Student: What is the target, and where does the binder sit?

Tutor: It is a GrpB-like predicted nucleotidyltransferase of the UPF0157 family, from Pseudomonadota. The site is mostly helical, mixing hydrophobic and charged side chains. Every structure and binding outcome here comes from calculation, not experiment.

Student: The target sequence is: MNDEAHEKSLGLRDGTLRLMPYRPEWPELYQQEAARIERSVPSDLDIQIHHIGSTSVEGLAAKPILDIALVAKKEDEPRVADALEALGYADRGERSGRHFIREEGMGVRTHNLHLYAPNDDRMIKQIAFRDILRRNPQARDEYMSIKISLLGGARQDYAPGKTDFITALLSA

The starting 70-residue minibinder is: MIVADFTRRQKLAMFAAIELLQDLGLAENVMPDVDDDGRLVVEFFPPYATDEERELARRTIARVRRNFPD

Predicted starting complex, target first:
């Protein structure tokens, strides 16, 4: 129980919403994971990997879960999926792209990964939105303030359940 | 699905609300977008969103309009 005084930068229990202040470790953790994925994927496959979502924006409070976009040709998808499963990702089927998750035991989500074919509009738009927030600190801070408001306050450790969040969102 | 002239703040609010619903697994087949004229649209991707997702998105949009009237 007495681990070193190391505050974890990733990990969110399933069924909760929580925002952390921006963690400067998030870009490095992304780069480490991207390198891990590149080493696992067969070297003959052409892939691209992007850091997306709110953890990819400096200064933006976010859920402590990395969002990753992985781009591969449709015909390569089965081999990419095998490589991801060998790294501990669980396949969640088609959603926005083919969705994979990585957990740190006991239902604690650390990574969301979305596998897209090249030029998928969903991937392009997520990258474009990221770049808007990266380039415009006023928009980033406004976006953050709005997210906090929708969660019912400014508390970082506020973690409503799904039903409570929906009720608060819809009842006024 | 929705084509309207929203302010920048309203568009950001729509993106934030949909992001939070997606994080809960409630709107995974729904994405906010901006068309070529700068109008907010809400896209339902194939396979299409469920009736529950569509209704949740509509109510979310209405709430954002009321709460961010600029």
């Amino acid at each position: 129980m007495n681990d070193e005084a190391h505050e974890k930068s990733l990990g969110l229990r399933d069924g909760t919403l929580r925002l952390m202040p921006y963690r400067p470790e998030w870009p490095e953790l992304y780069q480490q994971e991207a390198a891990r994925i590149e080493r696992s994927v067969p070297s003959d496959l052409d892939i691209q990997i992007h850091h997306i979502g709110s953890t990819s924006v400096e200064g933006l409070a976010a859920k402590p879960i990395l969002d990753i976009a992985l781009v591969a040709k449709k015909e390569d998808e089965p081999r990419v999926a095998d490589a991801l499963e060998a790294l501990g990702y669980a396949d969640r089927g088609e959603r926005s792209g083919r969705h994979f998750i990585r957990e740190e035991g006991m239902g604690v989500r650390t990574h969301n990964l979305h596998l897209y074919a090249p030029n998928d509009d969903r991937m392009i738009k997520q990258i474009a939105f990221r770049d808007i927030l990266r380039r415009n600190p006023q928009a980033r801070d406004e976006y953050m303030s709005i997210k906090i408001s929708l969660l019912g306050g400014a508390r970082q450790d506020y973690a409503p359940g799904k039903t409570d969040f929906i009720t608060a969102l819809l009842s006024a | 699905m929705i084509v309207a002239d929203f302010t920048r703040r309203q568009k950001l609010a729509m993106f934030a609300a949909i992001e939070l619903l997606q994080d809960l697994g409630l709107a995974e087949n729904v994405m906010p977008d901006v068309d070529d004229d700068g109008r907010l649209v809400v896209e339902f991707f194939p396979p299409y969103a469920t009736d529950e997702e569509r209704e949740l998105a509509r109510r979310t949009i209405a709430r954002v309009r009321r709460n961010f009237p600029d």

Each candidate edits the best design so far, the parent sequence. The first has L to V at position 24, E to M at 28 and L to V at 56. Binder L24 touches target L17, K162 and F165, E28 pairs with target R95, and L56 grazes target L170. What happens?

Tutor: Predicted binding is reduced, so the edits are dropped. The binder shifts, neither valine holds a contact, and M28 meets target S96, H114 and R122. Lost packing and the lost salt bridge may both contribute.

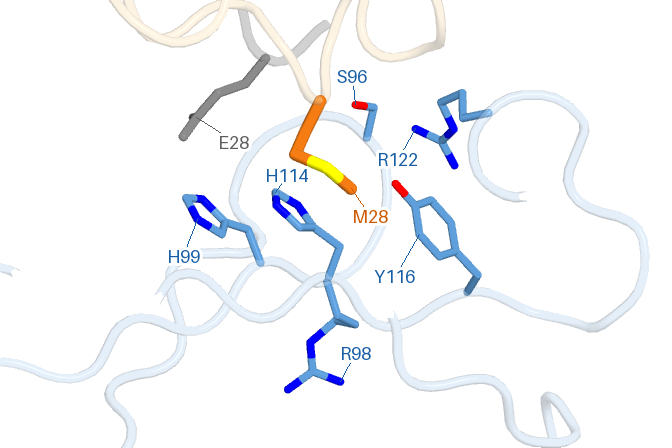
E to M at 28, overlaid near target S96, H114 and R122, with the old side chain gray, the new orange and target residues blue. Here and below, any dashes link polar atoms that lie close in one sampled model; the description keeps to bonds found in a majority of the models.

Student: What about D to G at position 23, D to Y at 33 and R to F at 63? The aspartates form salt bridges with target K63 and K125, respectively, while binder R63 hydrogen-bonds to the backbone of target A168, L169 and S171.

Tutor: The calculation strongly disfavors this candidate. No reliable pose emerges, so contacts cannot explain why.

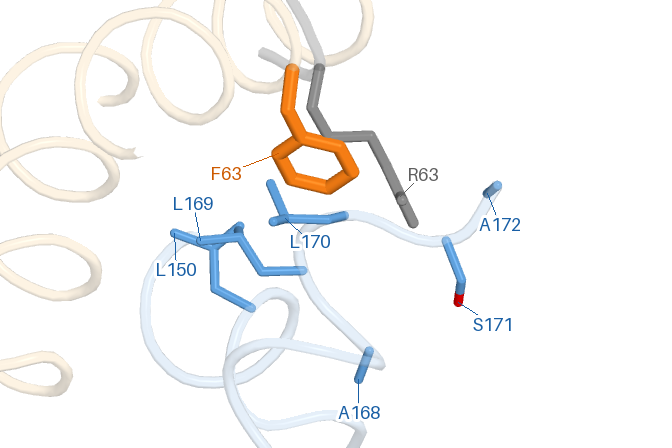
R to F at 63, placed on the parent's pose near target A168, L169 and S171.

Student: And just D to G at position 23 and D to Y at 33, replacing those same lysine partners?

Tutor: Predicted affinity is much higher, and this becomes the parent sequence. Y33 lies against target K125, G23 only brushes the target, and binder L24 gains target G15 and T16. The ring may suit lysine's hydrocarbon stem, and glycine may allow a closer approach, but neither edit is isolated. The comparison does single out F63 as the previous candidate's liability.

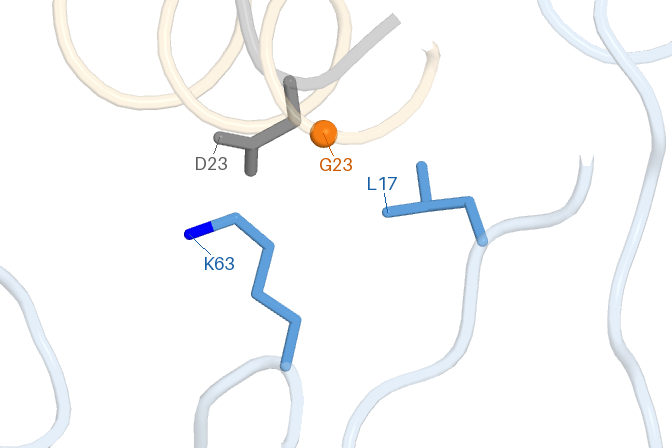
D to G at 23, near target L17 and K63.

Student: Next is R to E at position 58 with R to F at 63. Binder R58 has no stable partner, while R63 now touches target L170 and A172.

Tutor: This is predicted to bind far more weakly, with no dependable pose. That fits the earlier trouble with F63, although the charge reversal could contribute.

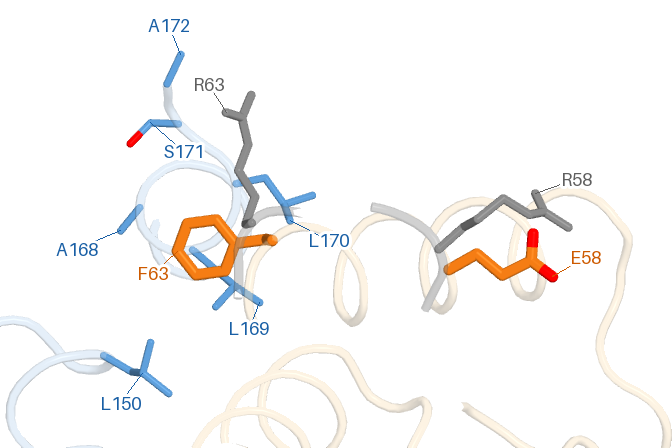
R to F at 63 and R to E at 58, placed on the parent's pose with target L169, L170 and A172.

Student: How about F to R at position 15 and L to M at both 21 and 24? F15 rests on target F129 and Y143, L21 on target F165 and L169, and L24 on a patch including target L17 and F165.

Tutor: Predicted binding is greatly reduced. The binder shifts, R15 only skims target I146, and neither methionine keeps a contact. These surfaces probably prefer the original ring and branched side chains to charged or flexible ones.

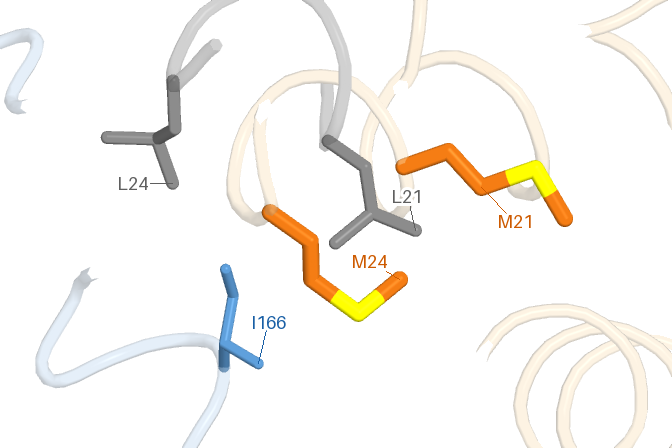
L to M at 21 and 24, overlaid with target I166.

Student: Take E to N at position 19 and L to I at 56. E19 hydrogen-bonds to target S54 and Y143 and pairs with K147; L56 hardly reaches target L170.

Tutor: Predicted binding is essentially unchanged, and the parent sequence stays. N19 hydrogen-bonds to target K63 and K147, and I56 meets target I166. The new contacts may offset those lost.

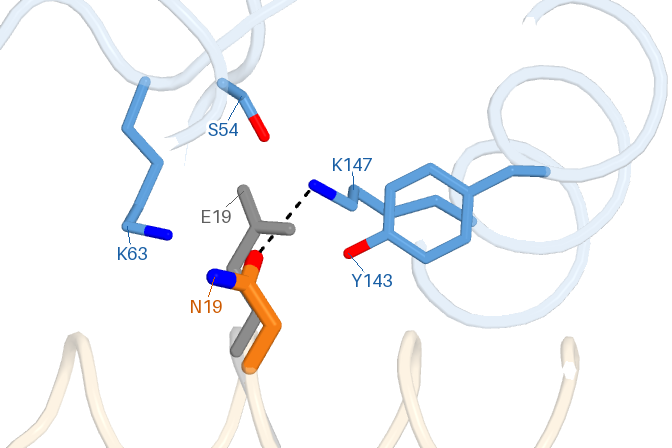
E to N at 19, among target S54, K63, Y143 and K147.

Student: What of E to Y at position 28, F to Y at 45 and R to Y at 63? The old residues contact target R95, R122, and L170 with A172, respectively.

Tutor: Together they are expected to enhance affinity, and all three enter the parent sequence. Y28 lies against target R95, H99 and H114. Y45 keeps target R122 and hydrogen-bonds to D121 and K125, while Y63 rests on target F165 and A168. Tyrosine's ring and polar tip plausibly suit these surfaces, though the credit cannot be divided.

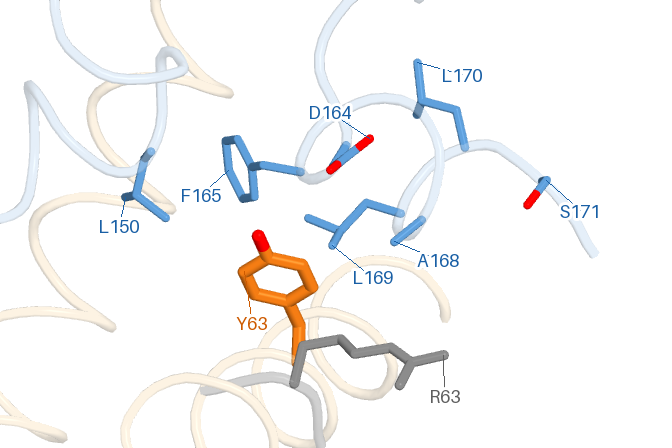
R to Y at 63, near target F165, A168 and L169.

Student: Consider F to Q at position 15, L to Y at 24 and Y to Q at 45. F15 touches target F129 and Y143, L24 target L17 and I166, and Y45 target D121, R122 and K125.

Tutor: Predicted affinity is far lower. Q15 now meets target L169, Y24 meets target K147, and Q45 has no lasting partner. Removing two rings and enlarging the leucine may spoil the fit.

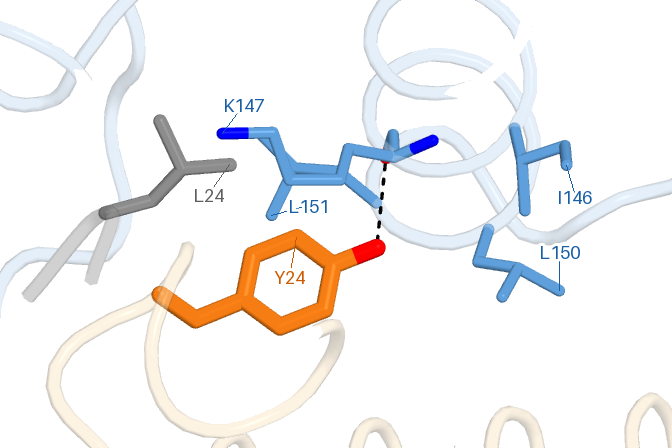
L to Y at 24, overlaid near target I146, K147 and L150.

Student: What follows from R to K at position 8 and Y to F at 63? R8 forms a salt bridge with target E142, and Y63 contacts target F165 and A168.

Tutor: The pair is strongly disfavored by the calculation. In a shifted pose, K8 loses the bridge and F63 sits against target I146, L150 and Y158. Perhaps position 63 needs a polar group, which arginine and tyrosine share, although Y63 shows no hydrogen bond to the target.

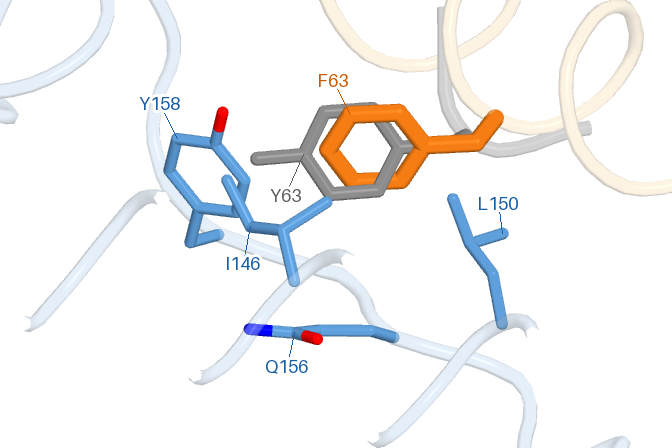
Y to F at 63, overlaid near target I146, L150 and Y158.

Student: And R to T at position 9, Y to Q at 33 and Y to I at 63? R9 engages target E142 and I146, Y33 target K125, and Y63 target F165 and A168.

Tutor: These are expected to reduce affinity sharply. The binder cannot be placed with confidence, so blaming the lost charge or rings is only a guess.

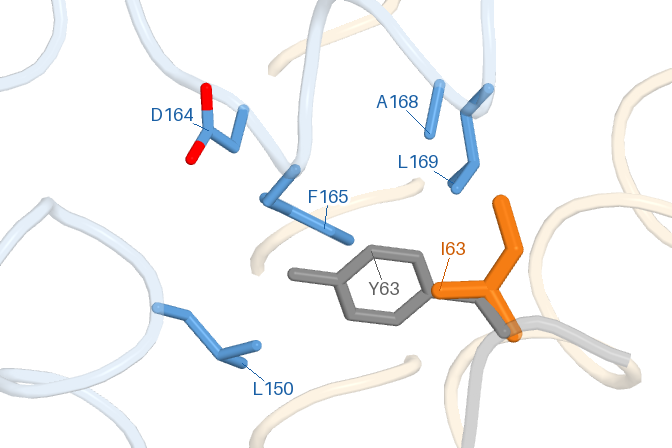
Y to I at 63, placed on the parent's pose near target F165 and A168.

Student: Suppose we have F to Y at position 15 and E to D at 43. F15 sits on target F129 and Y143, and E43 just brushes target K125.

Tutor: Much weaker binding is predicted. The binder docks differently, with Y15 on target K125 and D43 unengaged. A hydroxyl may be unwelcome in that aromatic patch, but its effect is not isolated.

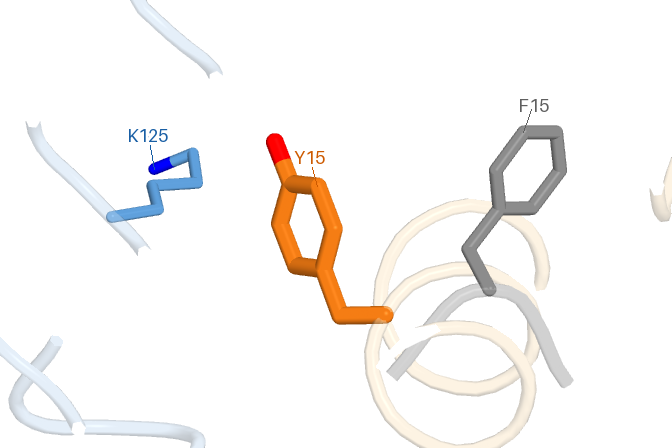
F to Y at 15, overlaid near target K125.

Student: How do Y to F at position 33 and T to Q at 60 fare? Y33 leans on target K125, while T60 scarcely reaches target L169.

Tutor: Predicted affinity is much lower. F33 still contacts target K125 and Q60 packs against target L169, though binder M31 loses target K125 and binder E19 loses packing with target Y143. Such modest changes don't readily explain so large a drop.

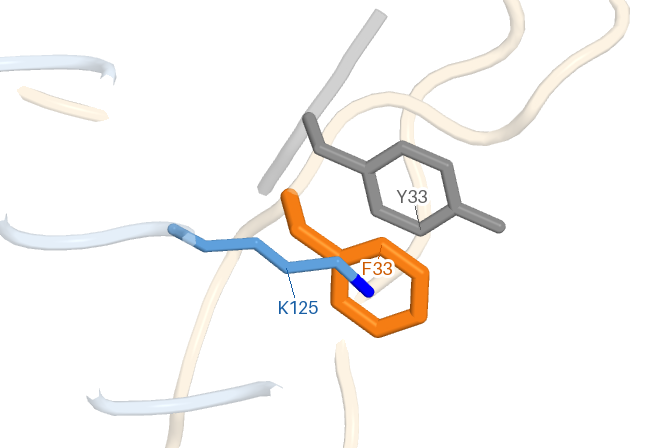
Y to F at 33, beside target K125.

Student: Now A to L at position 16 with E to D at 43. A16 sits against target Y143, and E43 lightly touches target K125.

Tutor: The calculation heavily disfavors them. The binder adopts another pose, with L16 on target F165 and I166 and D43 without a partner. Leucine may be too bulky for alanine's place, but both candidates carrying D43 dock differently, so that edit is also suspect.

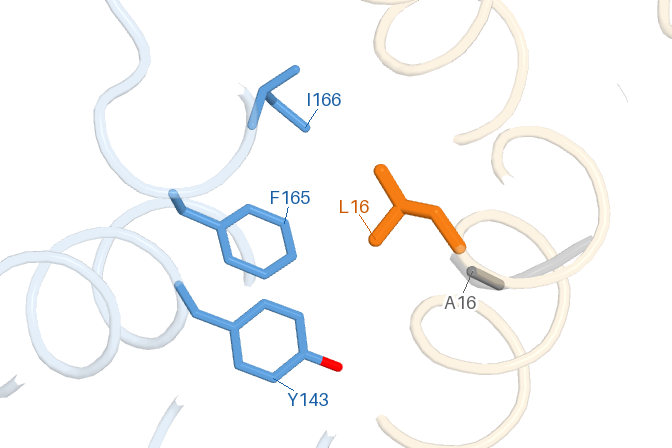
A to L at 16, overlaid with target Y143, F165 and I166.

Student: What about R to Y at position 9 and L to K at 21? R9 contacts target E142 and I146, and L21 covers target F165 and L169.

Tutor: Predicted binding is sharply reduced. Y9 keeps target I146 without the salt bridge, and K21 merely grazes target L170. A charge probably suits this hydrophobic patch poorly, though either edit could matter.

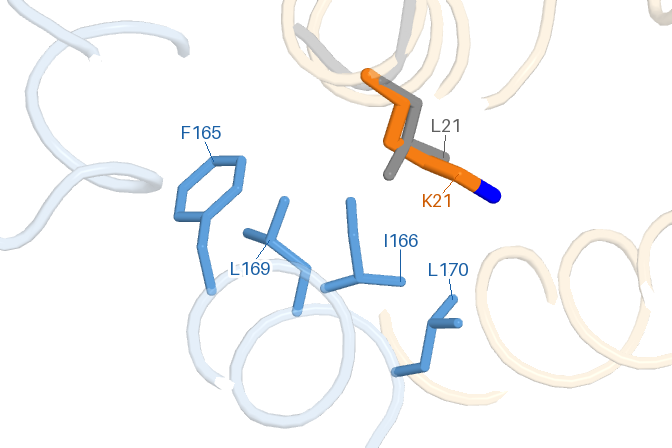
L to K at 21, near target F165, L169 and L170.

Student: And E to R at position 19, L to M at 24 and R to Y at 59? E19 engages target S54, Y143 and K147, L24 target L17 and I166, and R59 target L169 and A172.

Tutor: This candidate is predicted to bind more weakly. R19 makes only glancing contacts, and M24 retains just target I166. Y59 keeps a hydrogen bond to target L169's backbone and adds F165 and A168. That gain may not cover the loss of glutamate's polar network.

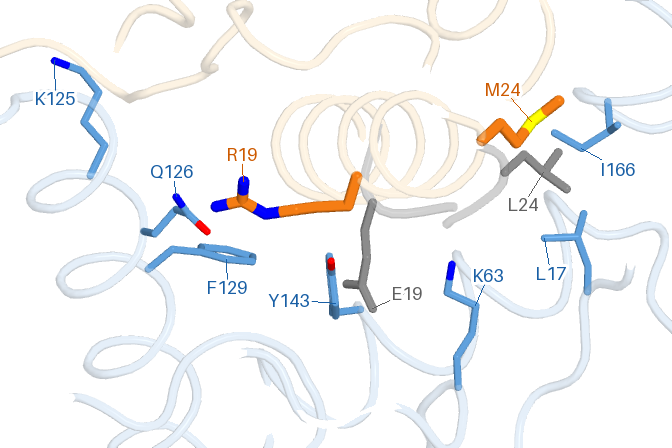
E to R at 19 and L to M at 24, with target L17, F129, Y143 and I166.

Student: Which design comes out best?

Tutor: The one carrying G23, Y28, Y33, Y45 and Y63. Its modelled interface is confident, and it is predicted to bind far more tightly than the start: MIVADFTRRQKLAMFAAIELLQGLGLAYNVMPYVDDDGRLVVEFYPPYATDEERELARRTIAYVRRNFPD

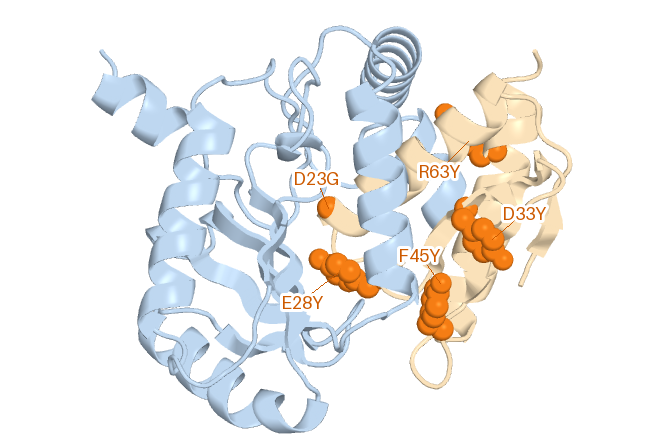
The final complex, with the target pale blue, the binder pale orange and side chains that differ from the start as orange spheres.

Student: So what does this target want from a binder?

Tutor: The predictions favor a hydrophobic face on the binder's first helix: F15 on target F129 and Y143, a small A16, and leucines at 20, 21 and 24 against target L150, F165, L169 and I166. Charges flank it, with binder R8 and R9 pairing with target E142, and a polar residue at 19 reaching target K147.

They also favor glycine at 23 and tyrosines at 28, 33, 45 and 63, the rings meeting target R95, K125, R122 and F165, respectively. The clearest thing to avoid is phenylalanine at 63. With less certainty, because the edits come in groups, the predictions also discourage polar groups at 15, replacing L21 or L24, shortening E43, and giving up the salt bridges to target E142.